The target was the FAD binding domain of a bacterial DNA photolyase family protein: MQKLEDQPSIEYENLHSAYDQLRTEQLNQQCFEAWKTGNTGYPMIDACMRALIATGWLNFRMRAMLMSFASYHLWLDWHVTSLYLARLFTDYEPGIHYSQVQMQSGTTGINSIRIYNPIKQSIDQDPNGEFIRRWLPELENVSNENIHTPWLEKHNAIDYPDPIIDEKQARKFAADNIYKIRKSSKNSQETKNIVKKHASRKTSRKIKSKQHKVESIQGELF

The starting minibinder was: SLEEGYREMEAEVPPEERRMFRNVRLAFEQQMEQEREQDAEDGDDDDEDGDIDIGDFDPNSPEQQLPAFYELWQAYRAEFRRQRQ

Predicted complex (target, then binder):
């Protein structure tokens, strides 16, 4: 039995949803084009994409970050983004590529999702901005203080876009949506307990993997 | 053992899909090594501006790894077969 108000409300909501969807679709198109061309306004992301376009190669971590940024910060469909990336890699292997995309997009395999902070990753992996300046020549003269966040440099005659999204808001929004999805698809009490213990487990995991830290410092952008 | 678990799963895979299985396993094992490295890094600086890590997966637990890998393999096969059509 269907309520009378449900049908008028559904049509009204469909109109508003179509309007909201049209705005979202425009933003998605802008984000996808910016990501594809290395013009998101986030230097490490853009340097990675341009390096990939130029060379056909990125190391495993940078691929993961590039995929994660598209999926979570830009909220793009991994089917679309994975197809684009597959055309760029010279060492393309579908079993490796799509498995990594699926793991980075939170769809299957691992009950753990990492949403990278691209600014933190930029500082940690390219502290002097050498990789960024190599692949983003328009940033060559940005100070080391602001090379990872060039929008903070006031007197900047640079043809480099402002960030296409607010990093902190996008990261939080993605995390909040993932928590909602996991609550609705599982026992919500068990999911809540896992979330609470997640903060504790990060500490526990750190203790377990302490001695691996020294060996993994050799991770390179190339 | 973890290696034994992988071998048992691979034995159930049709011969023509075994190269694909091994490639999916390689990607999964690379992800496990990366998760271990990233967990070590997070231990030094765990503030509001860090990466967000959601879930309770332990990259050092064979008991968690084998089921997670099996789910990944099954999802990949389904997607690969769909794309071939």
């Amino acid at each position: 039995m269907q309520k009378l108000e449900d049908q008028p409300s559904i049509e009204y909501e469909n109109l508003h949803s179509a309007y909201d969807q049209l705005r979202t679709e425009q933003l998605n198109q802008q984000c996808f084009e910016a990501w594809k061309t290395g013009n998101t306004g986030y230097p490490m992301i853009d340097a990675c994409m341009r390096a990939l376009i130029a060379t056909g190669w990125l190391n495993f971590r940078m691929r993961a970050m590039l995929m994660s940024f598209a999926s979570y910060h830009l909220w793009l469909d991994w089917h679309v983004t994975s197809l684009y990336l597959a055309r760029l890699f010279t060492d393309y292997e579908p079993g490796i590529h799509y498995s990594q995309v699926q793991m980075q997009s939170g769809t299957t395999g691992i009950n753990s999702i990492r949403i990278y902070n691209p600014i933190k990753q930029s500082i940690d992996q390219d502290p002097n901005g050498e990789f960024i300046r190599r692949w983003l020549p328009e940033l060559e003269n940005v100070s080391n203080e602001n090379i990872h966040t060039p929008w903070l440099e006031k007197h900047n005659a640079i043809d480099y876009p402002d960030p296409i999204i607010d990093e902190k808001q996008a990261r939080k929004f993605a995390a909040d949506n993932i928590y909602k999805i996991r609550k609705s698809s599982k026992n919500s009490q068990e999911t809540k307990n896992i979330v609470k213990k997640h903060a504790s487990r990060k500490t526990s995991r750190k203790i377990k993997s302490k001695q691996h830290k020294v060996e993994s410092i050799q991770g390179e952008l190339f | 053992s973890l290696e034994e678990g992988y071998r048992e799963m691979e034995a159930e895979v049709p011969p023509e899909e075994r190269r694909m299985f091994r490639n999916v396993r390689l990607a999964f094992e690379q992800q496990m090594e990366q998760e271990r490295e990233q967990d070590a890094e997070d231990g030094d600086d765990d503030d509001e501006d860090g990466d967000i890590d959601i879930g309770d997966f332990d990259p050092n637990s064979p008991e968690q790894q084998l089921p997670a890998f099996y789910e990944l393999w099954q999802a990949y096969r389904a997607e690969f077969r769909r794309q071939r059509q």

All structures and binding outcomes here were computed, not measured.

## Candidate 1: Val24Arg

Here Val24Arg lowered predicted binding. Val24, in the binder's second helix, had rested against target Gly95. With arginine, the binder could not be placed reliably, so it is only an inference that a long, charged side chain fitted badly so near the target's backbone. The starting design remained the incumbent.

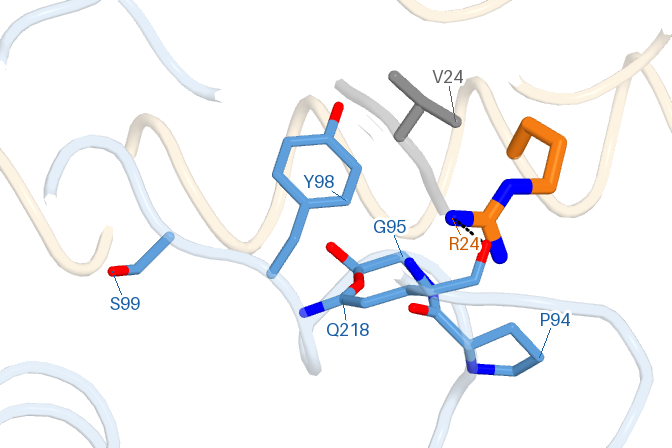
Val24Arg near target Gly95 and Ser99, with the old side chain gray, the new one orange and target residues blue. Here and below, any dashes link polar atoms that lie close in one sampled model; the text counts only contacts that most of the models share.

## Candidate 2: Val24Tyr and Gly55Ser

With Val24Tyr and Gly55Ser, the binder was expected to bind less avidly, and neither was kept. Gly55, in a binder loop, had grazed target Asn111, Ser112 and Arg182. Again no dependable arrangement emerged. Tyrosine may have crowded target Gly95, but serine could also have restricted the loop.

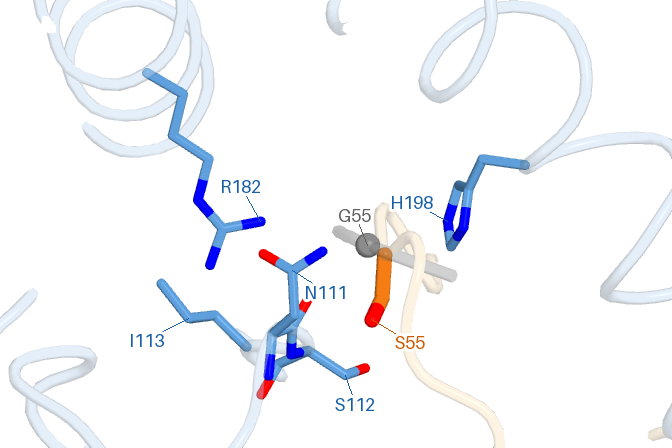
Gly55Ser, overlaid on the earlier pose, near target Asn111, Ser112 and Arg182.

## Candidate 3: Asn23Gly

With Asn23Gly, computed binding came out about equal to that of the incumbent, which stayed. In helix 2, Asn23 had hydrogen-bonded to target Glu93 and leaned on Gly95 and Ile96; glycine only brushed the latter two. The binder shifted, and new contacts, including a hydrogen bond from its Glu79 to target His79, may have compensated.

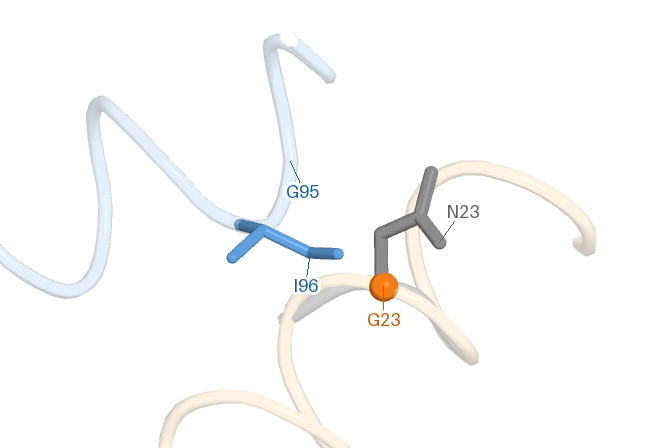
Asn23Gly beside target Gly95 and Ile96.

## Candidate 4: Gln34Leu

As I read the prediction, Gln34Leu was a large gain for binding. This helix 2 glutamine had lain against target Phe60 and Arg61, hydrogen-bonding to the Arg61 backbone and to Tyr116. Leucine kept the packing without those bonds, and the binder resettled. A nonpolar side chain plausibly suited the aromatic ring and arginine's hydrocarbon stem, and cost less to remove from water. This became the incumbent.

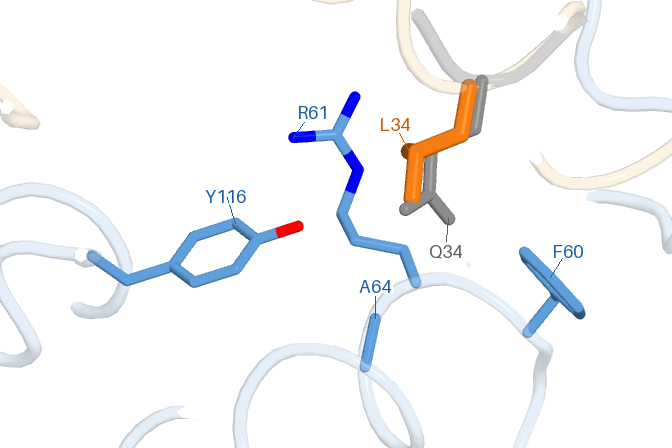
Gln34Leu among target Phe60, Arg61, Ala64 and Tyr116.

## Candidate 5: Asp42Tyr

The Asp42Tyr variant was modelled as a worse binder than the incumbent and was dropped. Asp42, in helix 2, had formed a salt bridge with target Arg114, whereas tyrosine merely skimmed target Lys202 and Lys206. Losing the charge pair was the likely cost.

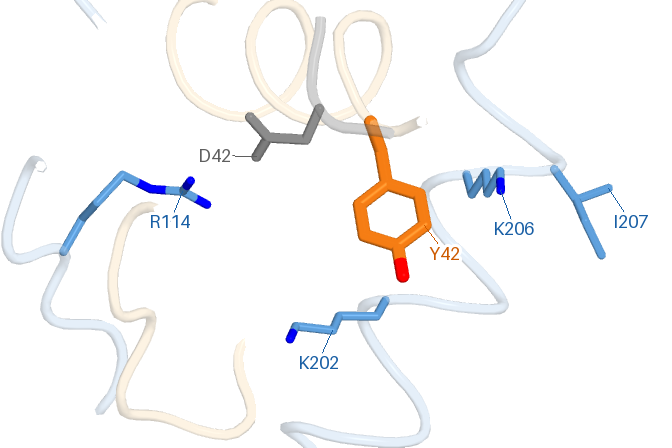
Asp42Tyr with target Arg114, Lys202 and Lys206.

## Candidate 6: Ala68Phe

Ala68Phe left the binder binding far less tightly in the prediction, so alanine stayed. In helix 3, Ala68 had sat against target Ile110. Phenylalanine also reached target Met103, Thr108 and Asn111, but the binder moved, and its Asn23 and Leu72 lost some packing. The ring may have acted as a wedge, adding local contacts at the expense of the wider fit.

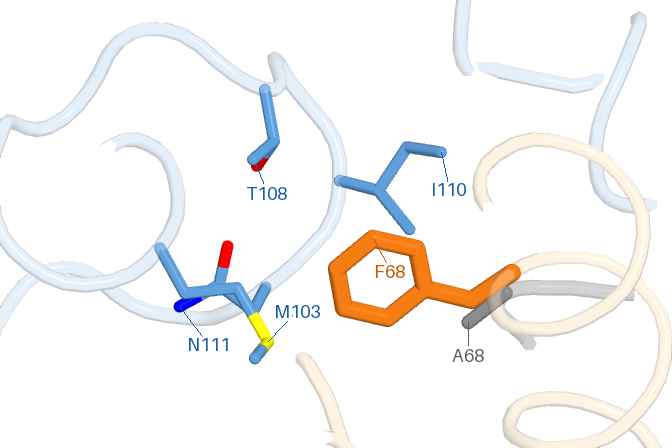
Ala68Phe among target Met103, Thr108, Ile110 and Asn111.

## Candidate 7: Glu41Ser and Phe57Ile

Here Glu41Ser and Phe57Ile sharply lowered predicted binding, and both were discarded. Serine removed a salt bridge from helix 2 to target Arg61. In the binder's loop, Phe57 had contacted target Asn111 and Ser112, with a backbone hydrogen bond to the latter; isoleucine touched Ile110 and Asn111 without that bond. Either loss could have mattered.

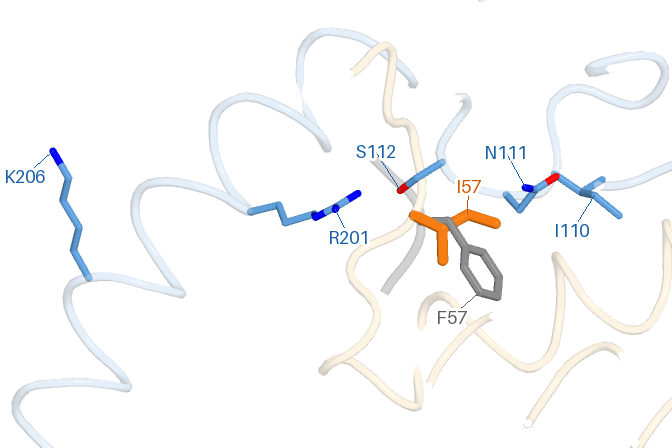
Phe57Ile near target Ile110, Asn111 and Ser112.

## Candidate 8: Gln38Met

With Gln38Met, the binder was expected to bind much as before, and the incumbent stood. Methionine preserved this helix 2 position's packing against target Arg114 and Tyr116 but gave up hydrogen bonds to both. Perhaps packing mattered more, or a new salt bridge from binder Glu35 to target Arg114 made up the difference.

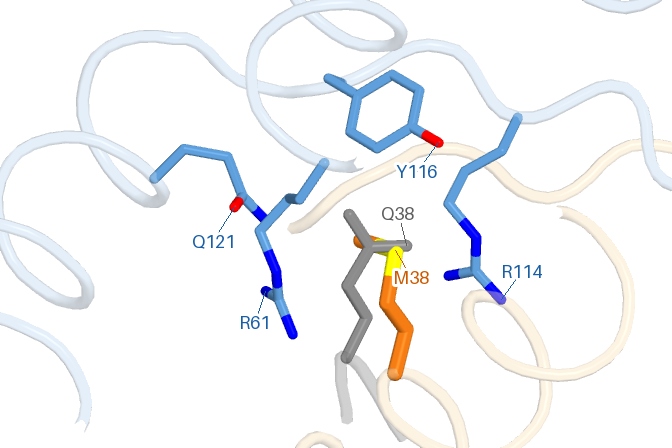
Gln38Met beside target Arg114 and Tyr116.

## Candidate 9: Asp53Lys and Phe80Met

With Asp53Lys and Phe80Met, computed binding came out stronger, and both were carried forward. On the binder's strand, Lys53 lay against target Ser112 but replaced a salt bridge to Arg114 with a close pairing of positive charges. In helix 3, Met80 reached target Tyr98, where Phe80 had made no lasting contact. New packing may have outweighed the repulsion, though neither mutation could be credited alone.

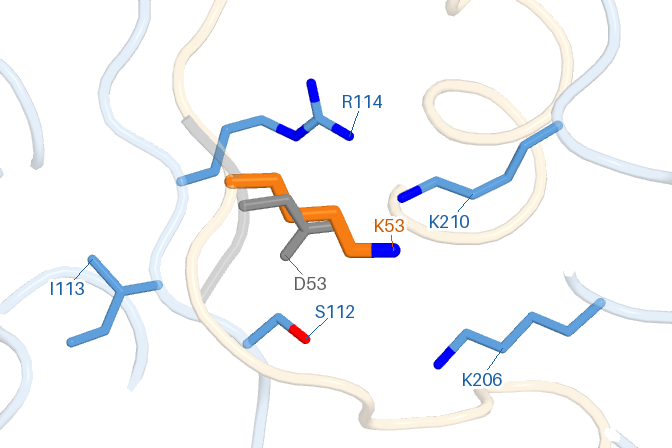
Asp53Lys near target Ser112 and Arg114.

## Candidate 10: Lys53Glu and Leu72Asp

To my eye, Lys53Glu with Leu72Asp was a predicted loss, and the incumbent held. Glu53 restored the strand's salt bridge to target Arg114. In helix 3, however, Leu72 had nestled against target Ser99, Met103 and Ile110, while aspartate instead met Thr108 and hydrogen-bonded to the Gly109 backbone. I suspect the lost hydrophobic packing, although the mutations were not separated.

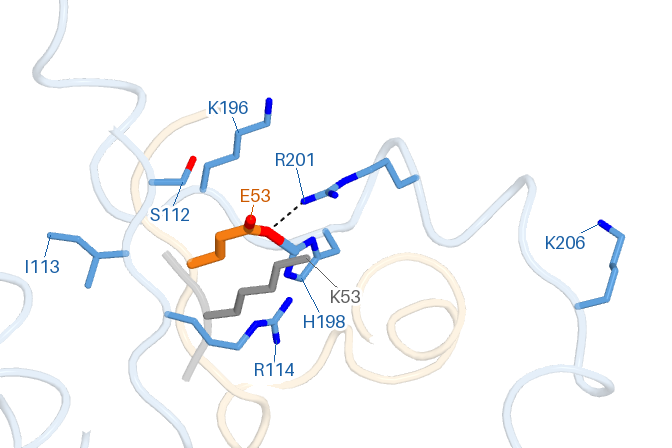
Lys53Glu near target Ser112 and Arg114.

## Candidate 11: Met20Asp

The Met20Asp variant was modelled as a better binder and became the incumbent. Met20, in helix 2, had pressed on target Pro94; aspartate made only glancing contact with Pro94 and Gly95. Binder Val24 picked up target Ser99, but the contacts did not clearly explain the gain.

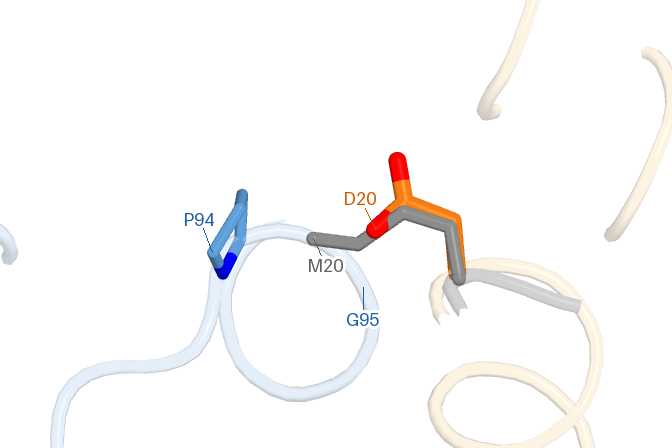
Met20Asp beside target Pro94 and Gly95.

## Candidate 12: Gly50Ala

By the prediction, Gly50Ala left the binder holding on about as tightly, and it was not adopted. This loop position hydrogen-bonded to target Arg171 through its backbone, and the added methyl group left that bond intact.

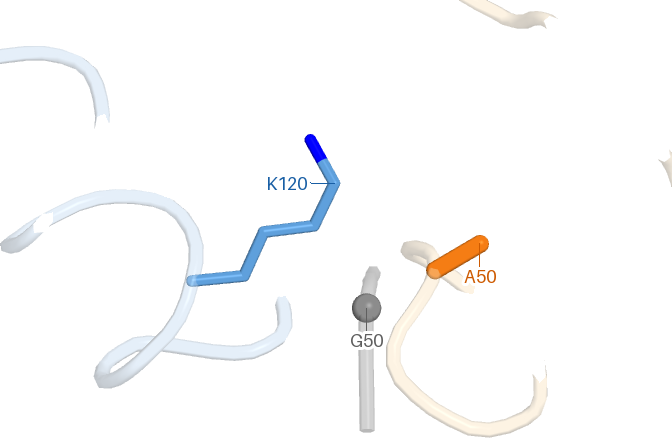
Gly50Ala near target Lys120.

## Candidate 13: Asp47Gln

Here Asp47Gln kept predicted binding steady. Neither residue at this loop position held a contact with the target, which may be why the charge was dispensable. Contacts around binder Phe57 rearranged as the pose moved, and the incumbent stayed.

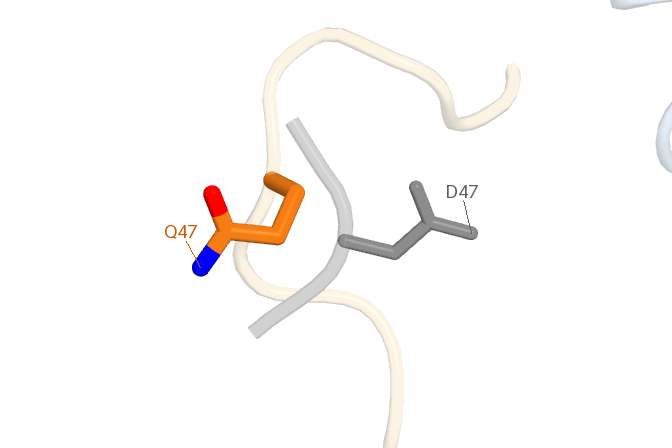
Asp47Gln, with no target residue close enough to draw.

## Candidate 14: Glu79Ala

With Glu79Ala, the binder was expected to bind less avidly, so glutamate was retained. In helix 3, Glu79 had lain against target Trp78, which alanine scarcely reached. Charged side chains also offer packing surface, and that was probably what went missing.

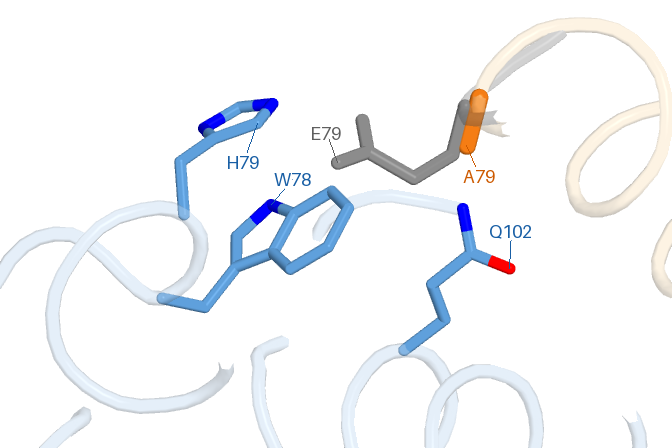
Glu79Ala with target Trp78, His79 and Gln102.

## Candidate 15: Met80Arg

With Met80Arg, computed binding came out level with the incumbent, which kept its place. Arginine maintained the helix 3 contact with target Tyr98 and added Pro94, while binder Tyr76 lost a backbone hydrogen bond to target Gln102. A long, flexible side chain seemed sufficient here, charged or not.

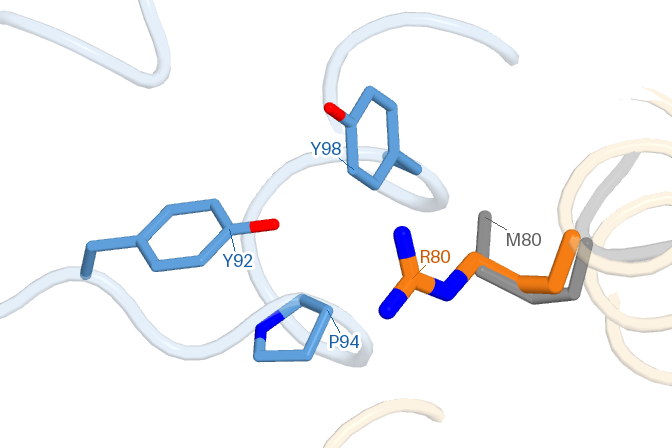
Met80Arg near target Pro94 and Tyr98.

## Candidate 16: Gln30Val and Ala68Phe

As I read the model, Gln30Val with Ala68Phe was a loss for binding, and neither was kept. In helix 2, valine touched target Phe60 as glutamine had. Phe68 again spread across target Met103, Thr108, Ile110 and Asn111, and the binder shifted. Its earlier solo result made phenylalanine the likelier cause, leaving valine's effect unknown.

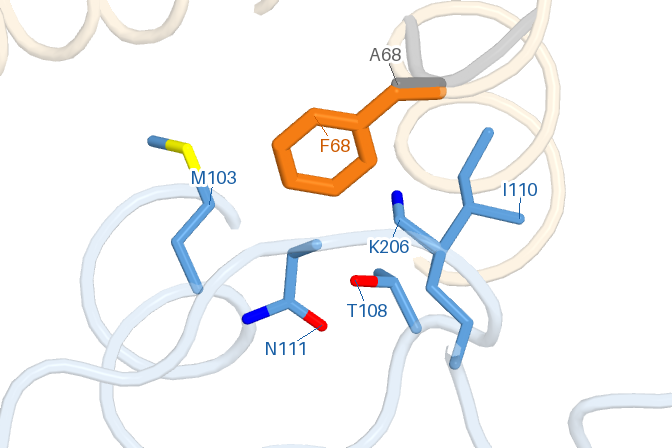
Ala68Phe in the double mutant, near target Met103, Thr108, Ile110 and Asn111.

## Candidate 17: Glu63Ser

The Glu63Ser variant was predicted to be about as good a binder as the incumbent and was not carried forward. Neither side chain at this helix 3 position engaged the target consistently, so there was probably little to gain or lose.

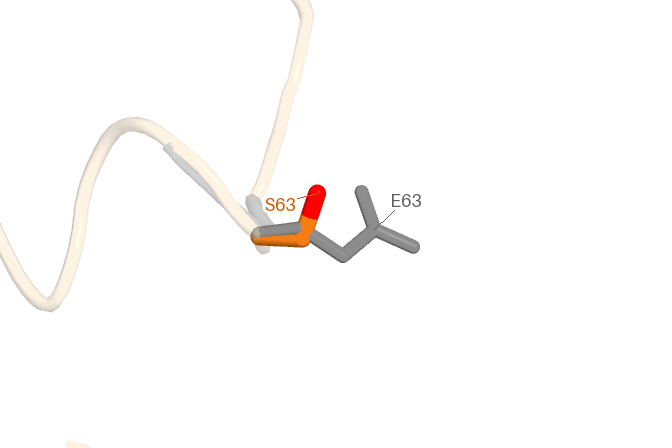
Glu63Ser, with no target residue near enough to show.

## What the predictions favored

The best design was candidate 11, carrying Met20Asp, Gln34Leu, Asp53Lys and Phe80Met, with far better predicted binding than the start: SLEEGYREMEAEVPPEERRDFRNVRLAFEQQMELEREQDAEDGDDDDEDGDIKIGDFDPNSPEQQLPAFYELWQAYRAEMRRQRQ

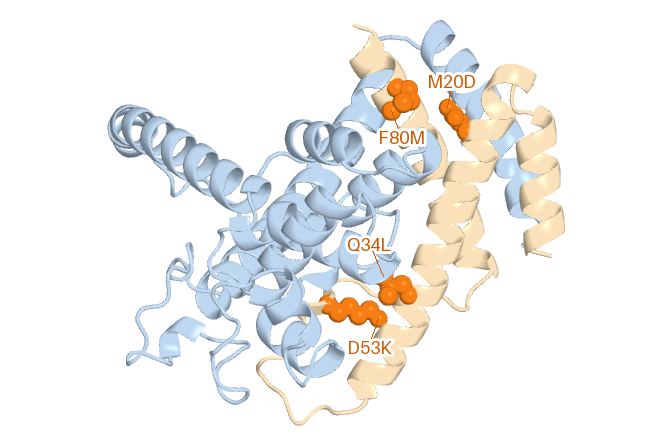
The final complex, with the target pale blue, the binder pale orange and side chains that differ from the start as orange spheres.

Along binder helix 2, the predictions most clearly favored nonpolar leucine at 34, against target Phe60 and Arg61. They also favored an acid at 42 facing target Arg114, possibly another at 41 facing Arg61, and aspartate over methionine at 20, for unclear reasons. Position 24 appeared to need a compact side chain.

In the middle of the binder, Ile52 and Ile54 paired backbone to backbone with target Ile115 and Ile113, and binder Asp51 formed a salt bridge with target Arg114, though none of these was varied. Binder Phe57 lay against target Asn111 and Ser112.

Along helix 3, the predictions favored a small residue at 68 against target Ile110, probably a hydrophobic one at 72 against Met103, and side chains at 79 and 80 able to reach target Trp78 and Tyr98. They argued against bulk at 24 or 68 and, less certainly, an acid at 72. Extra contacts alone did not ensure better predicted binding, and mutations at 47 and 63, which had no steady hold on the target, made little difference.